# Nanobody substitutions against a bacterial SCP2 domain-containing protein

The target was a bacterial SCP2 domain-containing protein, possibly a single domain of it.

Target sequence: MATFNDLKSGLETAFVPEGAEGVEATIQINIEDLTNFYVDINDGNLTVEEGEHADPGLTLTFDSQETMEKVFSGDQQAAMGAFMQGKVKFSGDMGLGQKLGSVFKAPE

Starting nanobody (VHH), numbered sequentially along the chain: EVQLVESGGGLVQPGGSLTLSCAASGSISSFYVLAWYRQAPGKKRELVAGILTFLPPVYMDSVKGRFTISRDNAKNSVYLQMNSLRAEDTAVYYCAAIRADPSDPWVELLYWGQGTLVTVSS

Folding the sequences together gives this model.
């Protein structure tokens, strides 16, 4: 079972500072039954903190750690299935979501 | 309420190409999933290709390199370019989309089109 520190380390490893230039975003990540944390991106800088942000621009909610792992595993069919089954919910600024593709590199 | 209408299906010979279109009755910029599914006679519906907001496009293995999904927000449309078609691609193709409910962002809404038939036959 992953801890918050494991998740934070993974995000820091995947972060692409050049892809985050000019990006200002706060993304809330909720994993039911594990941890809630938020990611703050400010012009090439990444901050990851456990807890809930008061006013995130974007919220991504996974029903479990297993679902989160499927979405980020590179198994594209499993990720799409998770979205289609309502196991992942995406709320807030869609423009911020589209920018995330340049901010983090795909897992392995 | 958004409606999705597919078009572009038809009869084509093996090796041929078709472009499927999915026209939405409203803006697609707020949708975080846009996808094409297909269902062959006697088989379960399966994912062909999809666009997720924060990930690269998704393709089933048998269509990689042959099919391309794309979106045009200005035209409120999703496309599937199908090249090098094979008999196994024969199916009804469905457009699907997901967005958050505008009145309750914690509720997601899933939309399906009516389907368009693609027949690949010599």
């Amino acid at each position: 079972m992953a801890t918050f520190n494991d998740l934070k380390s993974g995000l820091e490893t995947a972060f692409v500072p050049e892809g985050a230039e000019g990006v200002e975003a706060t993304i809330q990540i909720n994993i039911e039954d594990l941890t809630n944390f938020y990611v703050d991106i400010n012009d090439g800088n990444l901050t990851v903190e456990e807890g809930e942000h008061a006013d995130p621009g974007l919220t991504l909610t996974f029903d479990s750690q297993e679902t989160m792992e499927k979405v980020f595993s590179g198994d594209q069919q499993a990720a799409m299935g998770a979205f289609m089954q309502g196991k992942v919910k995406f709320s807030g600024d869609m423009g911020l979501g589209q920018k995330l593709g340049s901010v983090f590199k795909a897992p392995e | 309420e958004v409606q999705l209408v597919e078009s572009g299906g038809g009869l084509v010979q093996p090796g041929g190409s078709l472009t499927l279109s999915c026209a939405a009755s409203g803006s697609i910029s707020s949708f975080y999933v846009l996808a094409w599914y297909r269902q062959a006679p006697g088989k379960k519906r399966e994912l062909v290709a999809g666009i997720l907001t924060f990930l690269p496009p998704v393709y089933m293995d048998s269509v990689k390199g042959r099919f391309t999904i794309s979106r045009d927000n200005a035209k409120n449309s999703v496309y599937l370019q199908m090249n090098s078609l094979r008999a196994e691609d024969t199916a009804v193709y469905y457009c699907a989309a997901i967005r958050a409910d505008p009145s309750d962002p914690w509720v997601e809404l899933l939309y399906w089109g009516q389907g368009t038939l693609v027949t690949v036959s010599s």

Every structure and every change in binding described here was computed, and none was measured.

## CDR2 and the target's hydrophobic surface

The first mutant changed the binder's leucine 52 to asparagine, in CDR2, and predicted affinity decreased. Leu52 had rested against Met80 and Phe83 on a target helix, whereas the asparagine mutant could not be placed reliably on the target. A polar amide probably suited these greasy neighbours poorly. The starting design remained the baseline, the best design so far and the parent of the next mutant.

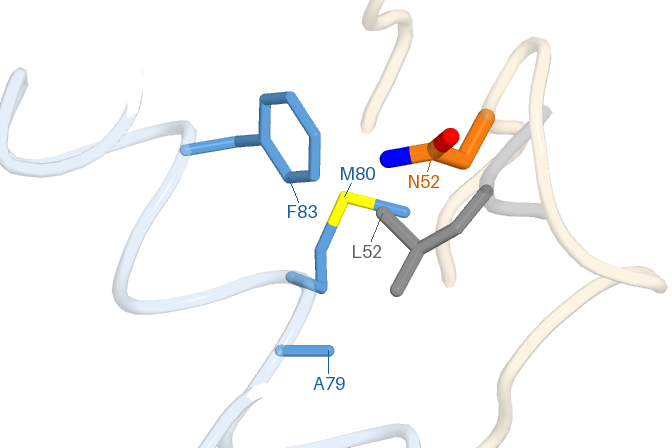
Leucine 52 to asparagine near target Ala79, Met80 and Phe83, with the old side chain in gray, the new one in orange and target residues in blue. The close-ups each come from a single predicted structure, whose polar contacts are dashed; the text goes by what most predictions agree on, which may be fewer bonds.

Next door, threonine 53 to valine increased predicted affinity. Thr53 had lain against target Phe90 and Gln98. Val53 kept Phe90, added Met94 and Gly97, and formed a hydrogen bond between its backbone and that of Gln98. Valine has nearly the shape of threonine, with a methyl in place of the hydroxyl, so the site appeared to prefer a nonpolar group. Val53 entered the baseline.

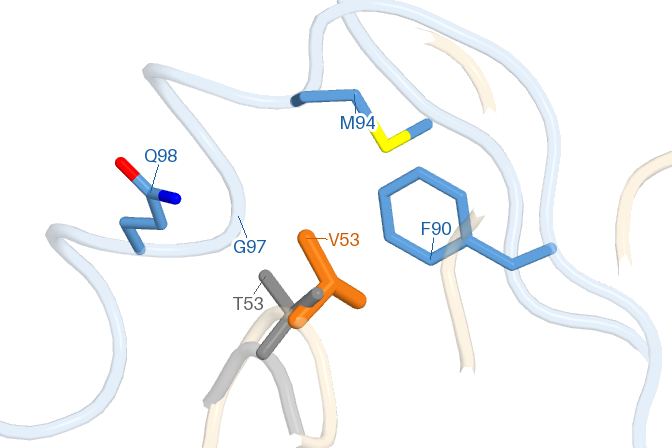
Threonine 53 to valine, with target Phe90, Met94, Gly97 and Gln98.

## CDR3 beside a target strand and helix

In CDR3, tryptophan 106 to asparagine came out ahead in the prediction. In the baseline, the large indole had only grazed target Asn30, Thr61 and Lys89, while Asn106 made a backbone hydrogen bond to Lys89, on a target strand. Shedding a bulky, poorly buried ring may have let the loop settle against that strand. The substitution was carried forward.

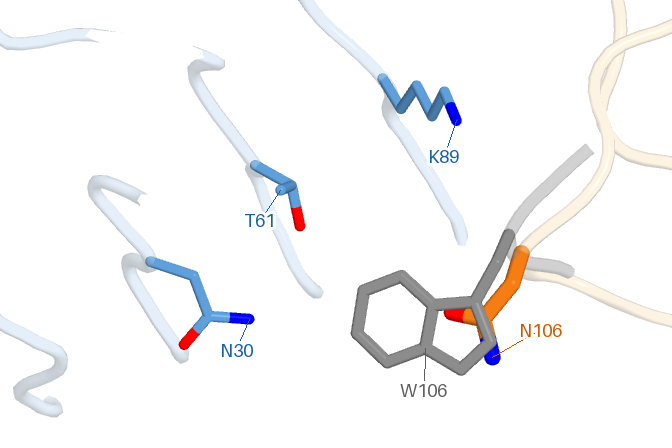
Tryptophan 106 to asparagine, with target Asn30, Thr61 and Lys89.

Predicted binding was essentially unchanged by isoleucine 98 to methionine, also in CDR3. Ile98 had contacted target Met84, and the longer methionine reached Phe83 as well. The cost of ordering a more flexible side chain may have offset the extra contact. The baseline kept Ile98.

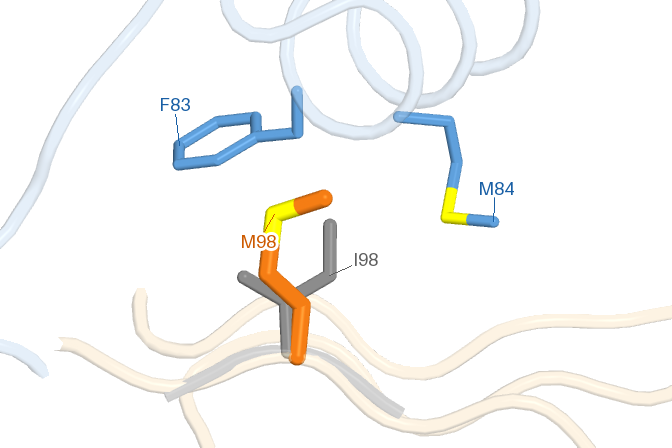
Isoleucine 98 to methionine, with target Phe83 and Met84.

## CDR1 near target Phe90 and Met94

With tyrosine 32 changed to phenylalanine in CDR1, predicted binding was weaker. Both rings sat against target Phe83, Phe90 and Met94, and the mutant even gained a contact between binder Glu108 and target Lys89. The missing hydroxyl presumably mattered, but the contacts did not show why. Tyr32 stayed.

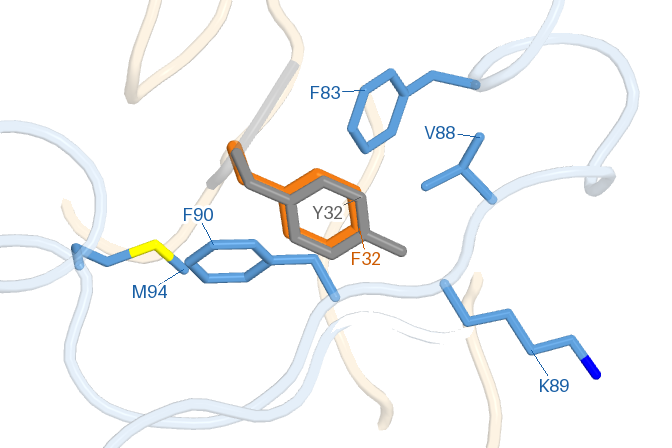
Tyrosine 32 to phenylalanine, with target Phe83, Val88, Lys89, Phe90 and Met94.

Serine 29 to tryptophan, in the same loop, came out about level with the baseline in the prediction. Ser29 had just brushed target Met94, whereas the tryptophan lay against both Met94 and Gly95. Covering more surface at what was probably the rim of the interface brought no clear benefit, and the serine was retained.

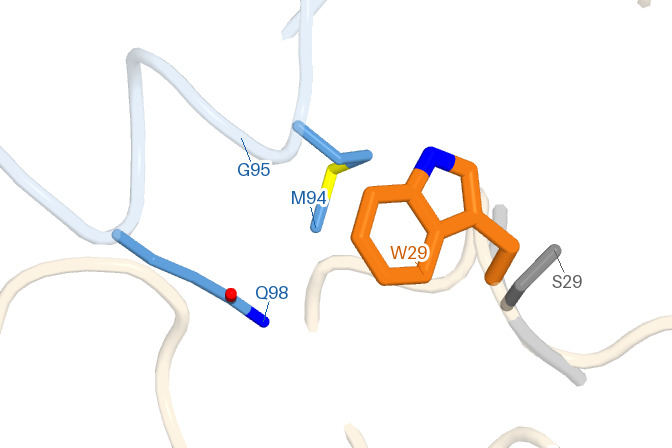
Serine 29 to tryptophan, with target Met94, Gly95 and Gln98.

## The aliphatic side chains of CDR2

Predicted affinity increased when leucine 52 was changed to isoleucine. Both isomers contacted target Ala79, Met80 and Phe83, but the neighbouring binder residue Val53 now also packed against target Gln98. Isoleucine branches closer to the backbone, which may have adjusted the loop's fit while preserving the hydrophobic character that asparagine lacked. Ile52 joined the baseline.

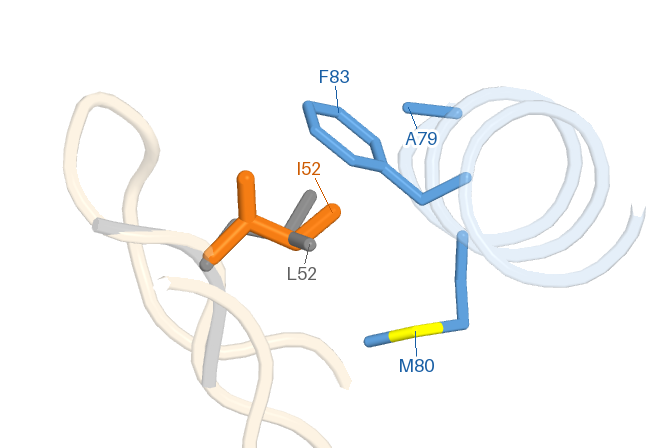
Leucine 52 to isoleucine, with target Ala79, Met80 and Phe83.

The next mutant combined valine 53 to isoleucine with proline 57 to isoleucine, and its predicted binding was stronger. Ile53 met the same target residues as the valine: Phe90, Met94, Gly97 and Gln98. Pro57 had skimmed target Gln76, and Ile57 made no lasting contact with the target. The extra carbon at 53 may have filled the site better, or removing the proline may have relaxed the backbone, but neither substitution was tested alone. Both were carried forward.

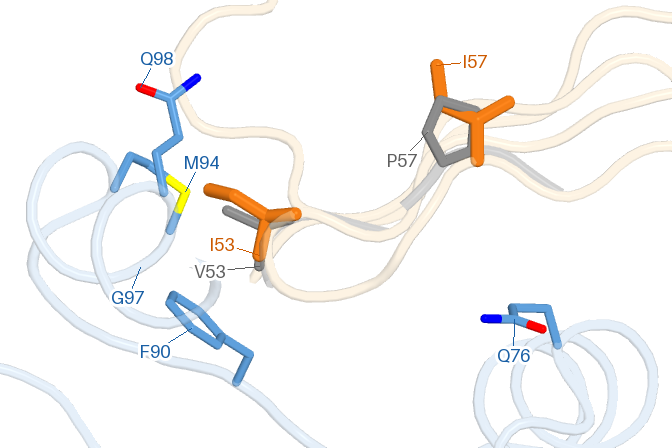
Valine 53 to isoleucine and proline 57 to isoleucine, with target Gln76, Phe90, Met94, Gly97 and Gln98.

## The target's Phe90 strand and Gln76 helix

Tyrosine 32 to arginine, in CDR1, sharply decreased predicted affinity. In this baseline the tyrosine touched both target Phe83 and Phe90. Arg32 stayed against Phe90 and hydrogen-bonded to its backbone, but lost Phe83, while binder Glu108 picked up target Lys89. The new hydrogen bond apparently could not compensate for replacing an aromatic ring with a charged chain in hydrophobic surroundings. The baseline was unchanged.

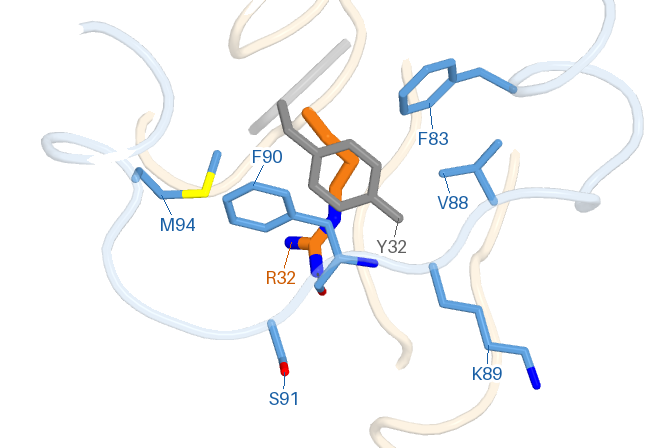
Tyrosine 32 to arginine, with target Phe83, Val88, Lys89, Phe90, Ser91 and Met94.

In CDR2, valine 58 to tyrosine left predicted affinity about where it was. Like the valine, Tyr58 lay against target Gln76 and Gln77, and it added a hydrogen bond to Gln77. Binder Leu47 and Leu55 also gained contacts with target Gln77 and Phe72, respectively. A hydrogen bond to an exposed glutamine often merely replaces one to water, which could explain the lack of gain. Val58 was kept.

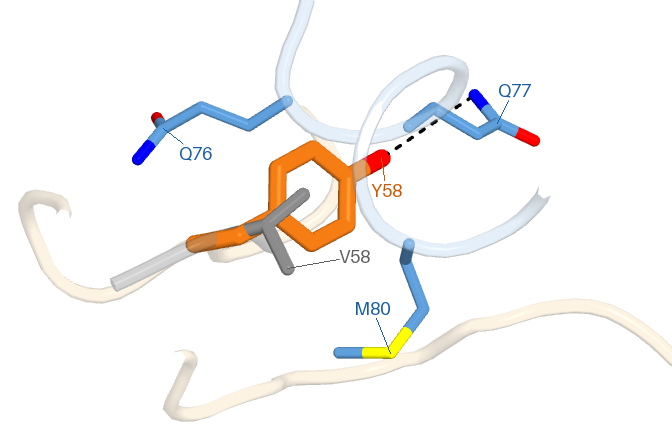
Valine 58 to tyrosine, with target Gln76, Gln77 and Met80.

Proline 56 to leucine, also in CDR2, came out far behind in the prediction. Either residue touched target Gln76, but the neighbouring contacts shifted. Binder Ile53 lost target Gly97 and Gln98, and binder Phe54 lost target Val71 while gaining Gly97. Proline's ring restricts the backbone, so it probably held the loop in a shape that seated those hydrophobic side chains. Pro56 remained in the baseline.

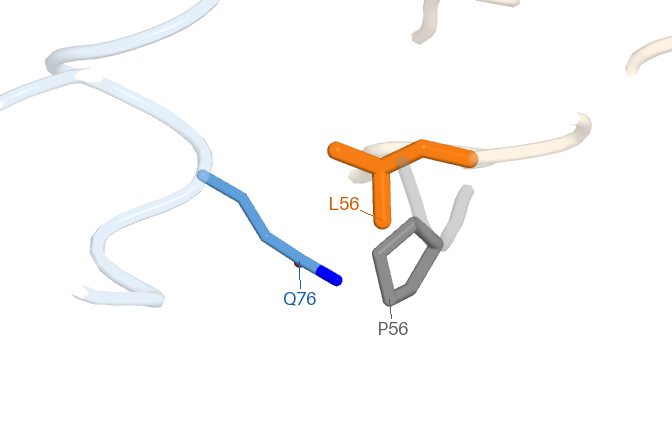
Proline 56 to leucine, with target Gln76.

Back in CDR1, tyrosine 32 to leucine made predicted binding much weaker. Leu32 kept target Phe90 and reached Met94, but gave up Phe83. Binder Asn106 lost its hydrogen bond to target Lys89, and binder Val58 lost target Gln77, although binder Glu108 gained a contact with Lys89 and a hydrogen bond to the Phe90 backbone. Leucine and arginine both lost Phe83 and suffered larger setbacks than phenylalanine, suggesting that position 32 needed an aromatic ring and that hydrophobicity alone was insufficient. The tyrosine was again retained.

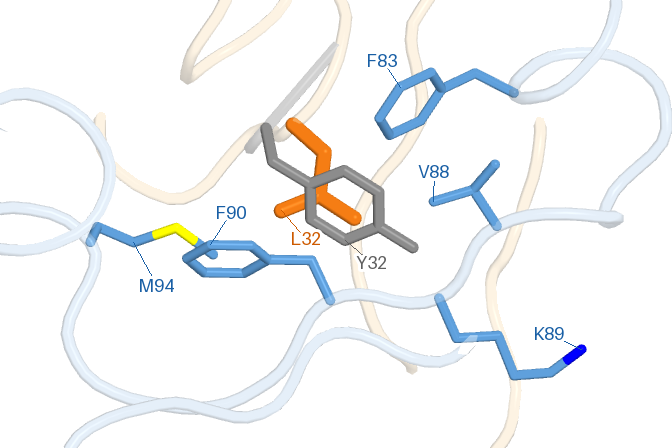
Tyrosine 32 to leucine, with target Phe83, Val88, Lys89, Phe90 and Met94.

## Polar patches at target Gln77 and Lys89

A mutant pairing valine 58 to alanine in CDR2 with glutamate 108 to proline in CDR3 roughly tied with the baseline in the prediction. The shorter Ala58 kept target Gln76 but lost Gln77, which binder Leu47 now contacted. Glu108 had made only glancing contact with target Phe83, Gly86, Val88 and Lys89, whereas Pro108 rested against Lys89. The substitutions may each have been neutral or may have cancelled out, and neither was adopted.

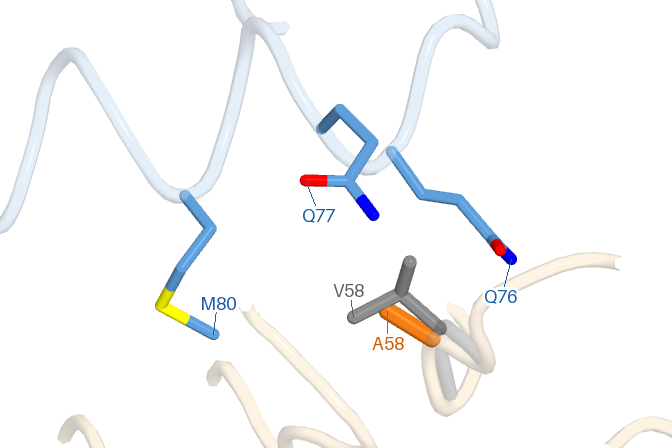
Valine 58 to alanine, with target Gln76, Gln77 and Met80.

Shortening glutamate 108 to aspartate made no appreciable difference to predicted binding. Asp108 exchanged the glutamate's loose contacts for packing against target Lys89, and binder Leu47 again reached target Gln77. Contact between position 108 and Lys89 had now appeared in several mutants without accompanying a gain, so it seemed to count for little. Glu108 stayed.

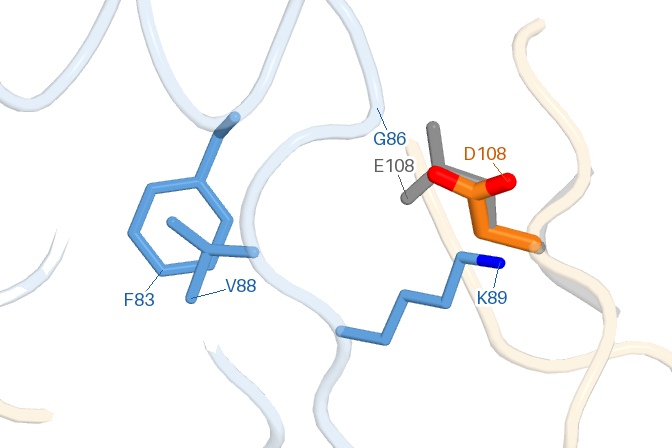
Glutamate 108 to aspartate, with target Phe83, Gly86, Val88 and Lys89.

## The turn and base of CDR2

Predicted affinity decreased steeply with proline 56 to valine. Val56 still touched target Gln76, but binder Ile53 lost target Gly97 and Gln98 and met Phe83 instead. Binder Phe54 traded target Val71 for Gly97, and binder Leu55 gained target Gln98. The lost contacts matched those of the leucine mutant, strengthening the inference that proline set the loop's shape. The baseline kept its proline.

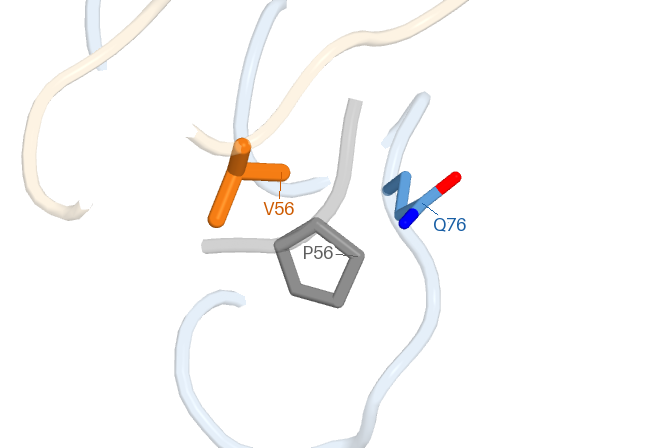
Proline 56 to valine, with target Gln76.

Glycine 50 to glutamate, at the start of CDR2, fell far behind in the prediction. Gly50 had lightly touched target Met80, and no dependable bound arrangement emerged for the mutant. There were therefore no new contacts to interpret, but a long, charged side chain probably found neither room nor a polar partner beside the methionine. Gly50 was retained.

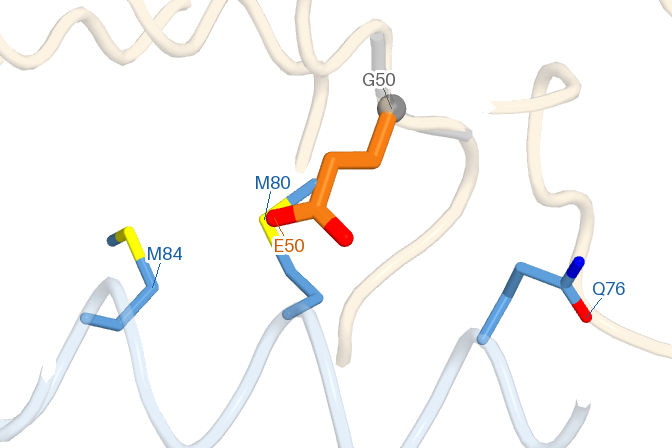
Glycine 50 to glutamate, overlaid on the baseline's pose, with target Gln76, Met80 and Met84.

## The interface as a whole

The best design overall was the baseline established by the paired substitutions at 53 and 57. Relative to the start, it carried leucine 52 to isoleucine, threonine 53 to isoleucine, proline 57 to isoleucine and tryptophan 106 to asparagine. It came out far ahead of the starting design in the prediction, and its interface was modelled with confidence.

Final sequence: EVQLVESGGGLVQPGGSLTLSCAASGSISSFYVLAWYRQAPGKKRELVAGIIIFLPIVYMDSVKGRFTISRDNAKNSVYLQMNSLRAEDTAVYYCAAIRADPSDPNVELLYWGQGTLVTVSS

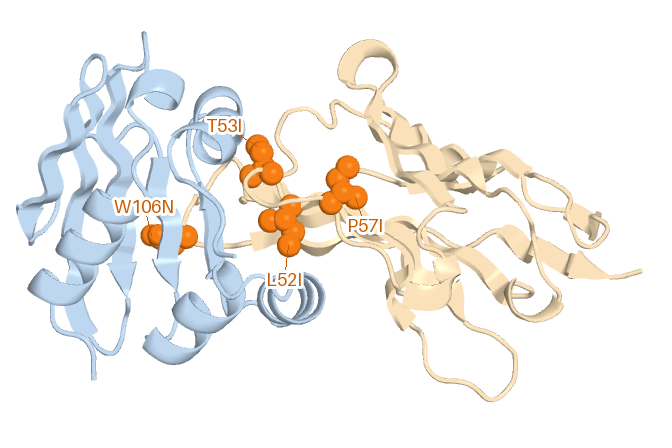
The whole final complex, with the target in pale blue, the binder in pale orange and the side chains that differ from the start as orange spheres.

The predictions favored a binder that covered the target's hydrophobic surface around Met80, Phe83, Met84 and Phe90. CDR2 supplied much of that cover, with branched nonpolar side chains preferred at 52 and 53, and with Phe54 reaching target Leu60, Val71, Phe72, Phe83 and Phe90. Binder Val33, Ala35 and Leu47 surrounded target Met80, while binder Tyr37, Ile98, Leu110 and Trp112 gathered around target Met84. Apart from Ile98, these surrounding residues were never varied, nor was Phe54, so their importance was inferred from contacts alone.

Elsewhere on the binder, the predictions favored tyrosine at 32 to span target Phe83 and Phe90, proline at 56, probably to shape CDR2, and asparagine over tryptophan at 106. Isoleucine at 57 was supported only as part of a pair, and positions 29, 58, 98 and 108 tolerated the substitutions tried without benefiting. The changes to avoid were a polar residue such as asparagine at 52, a large charged one at 50, and the replacement of Tyr32 or Pro56, even when it brought new contacts.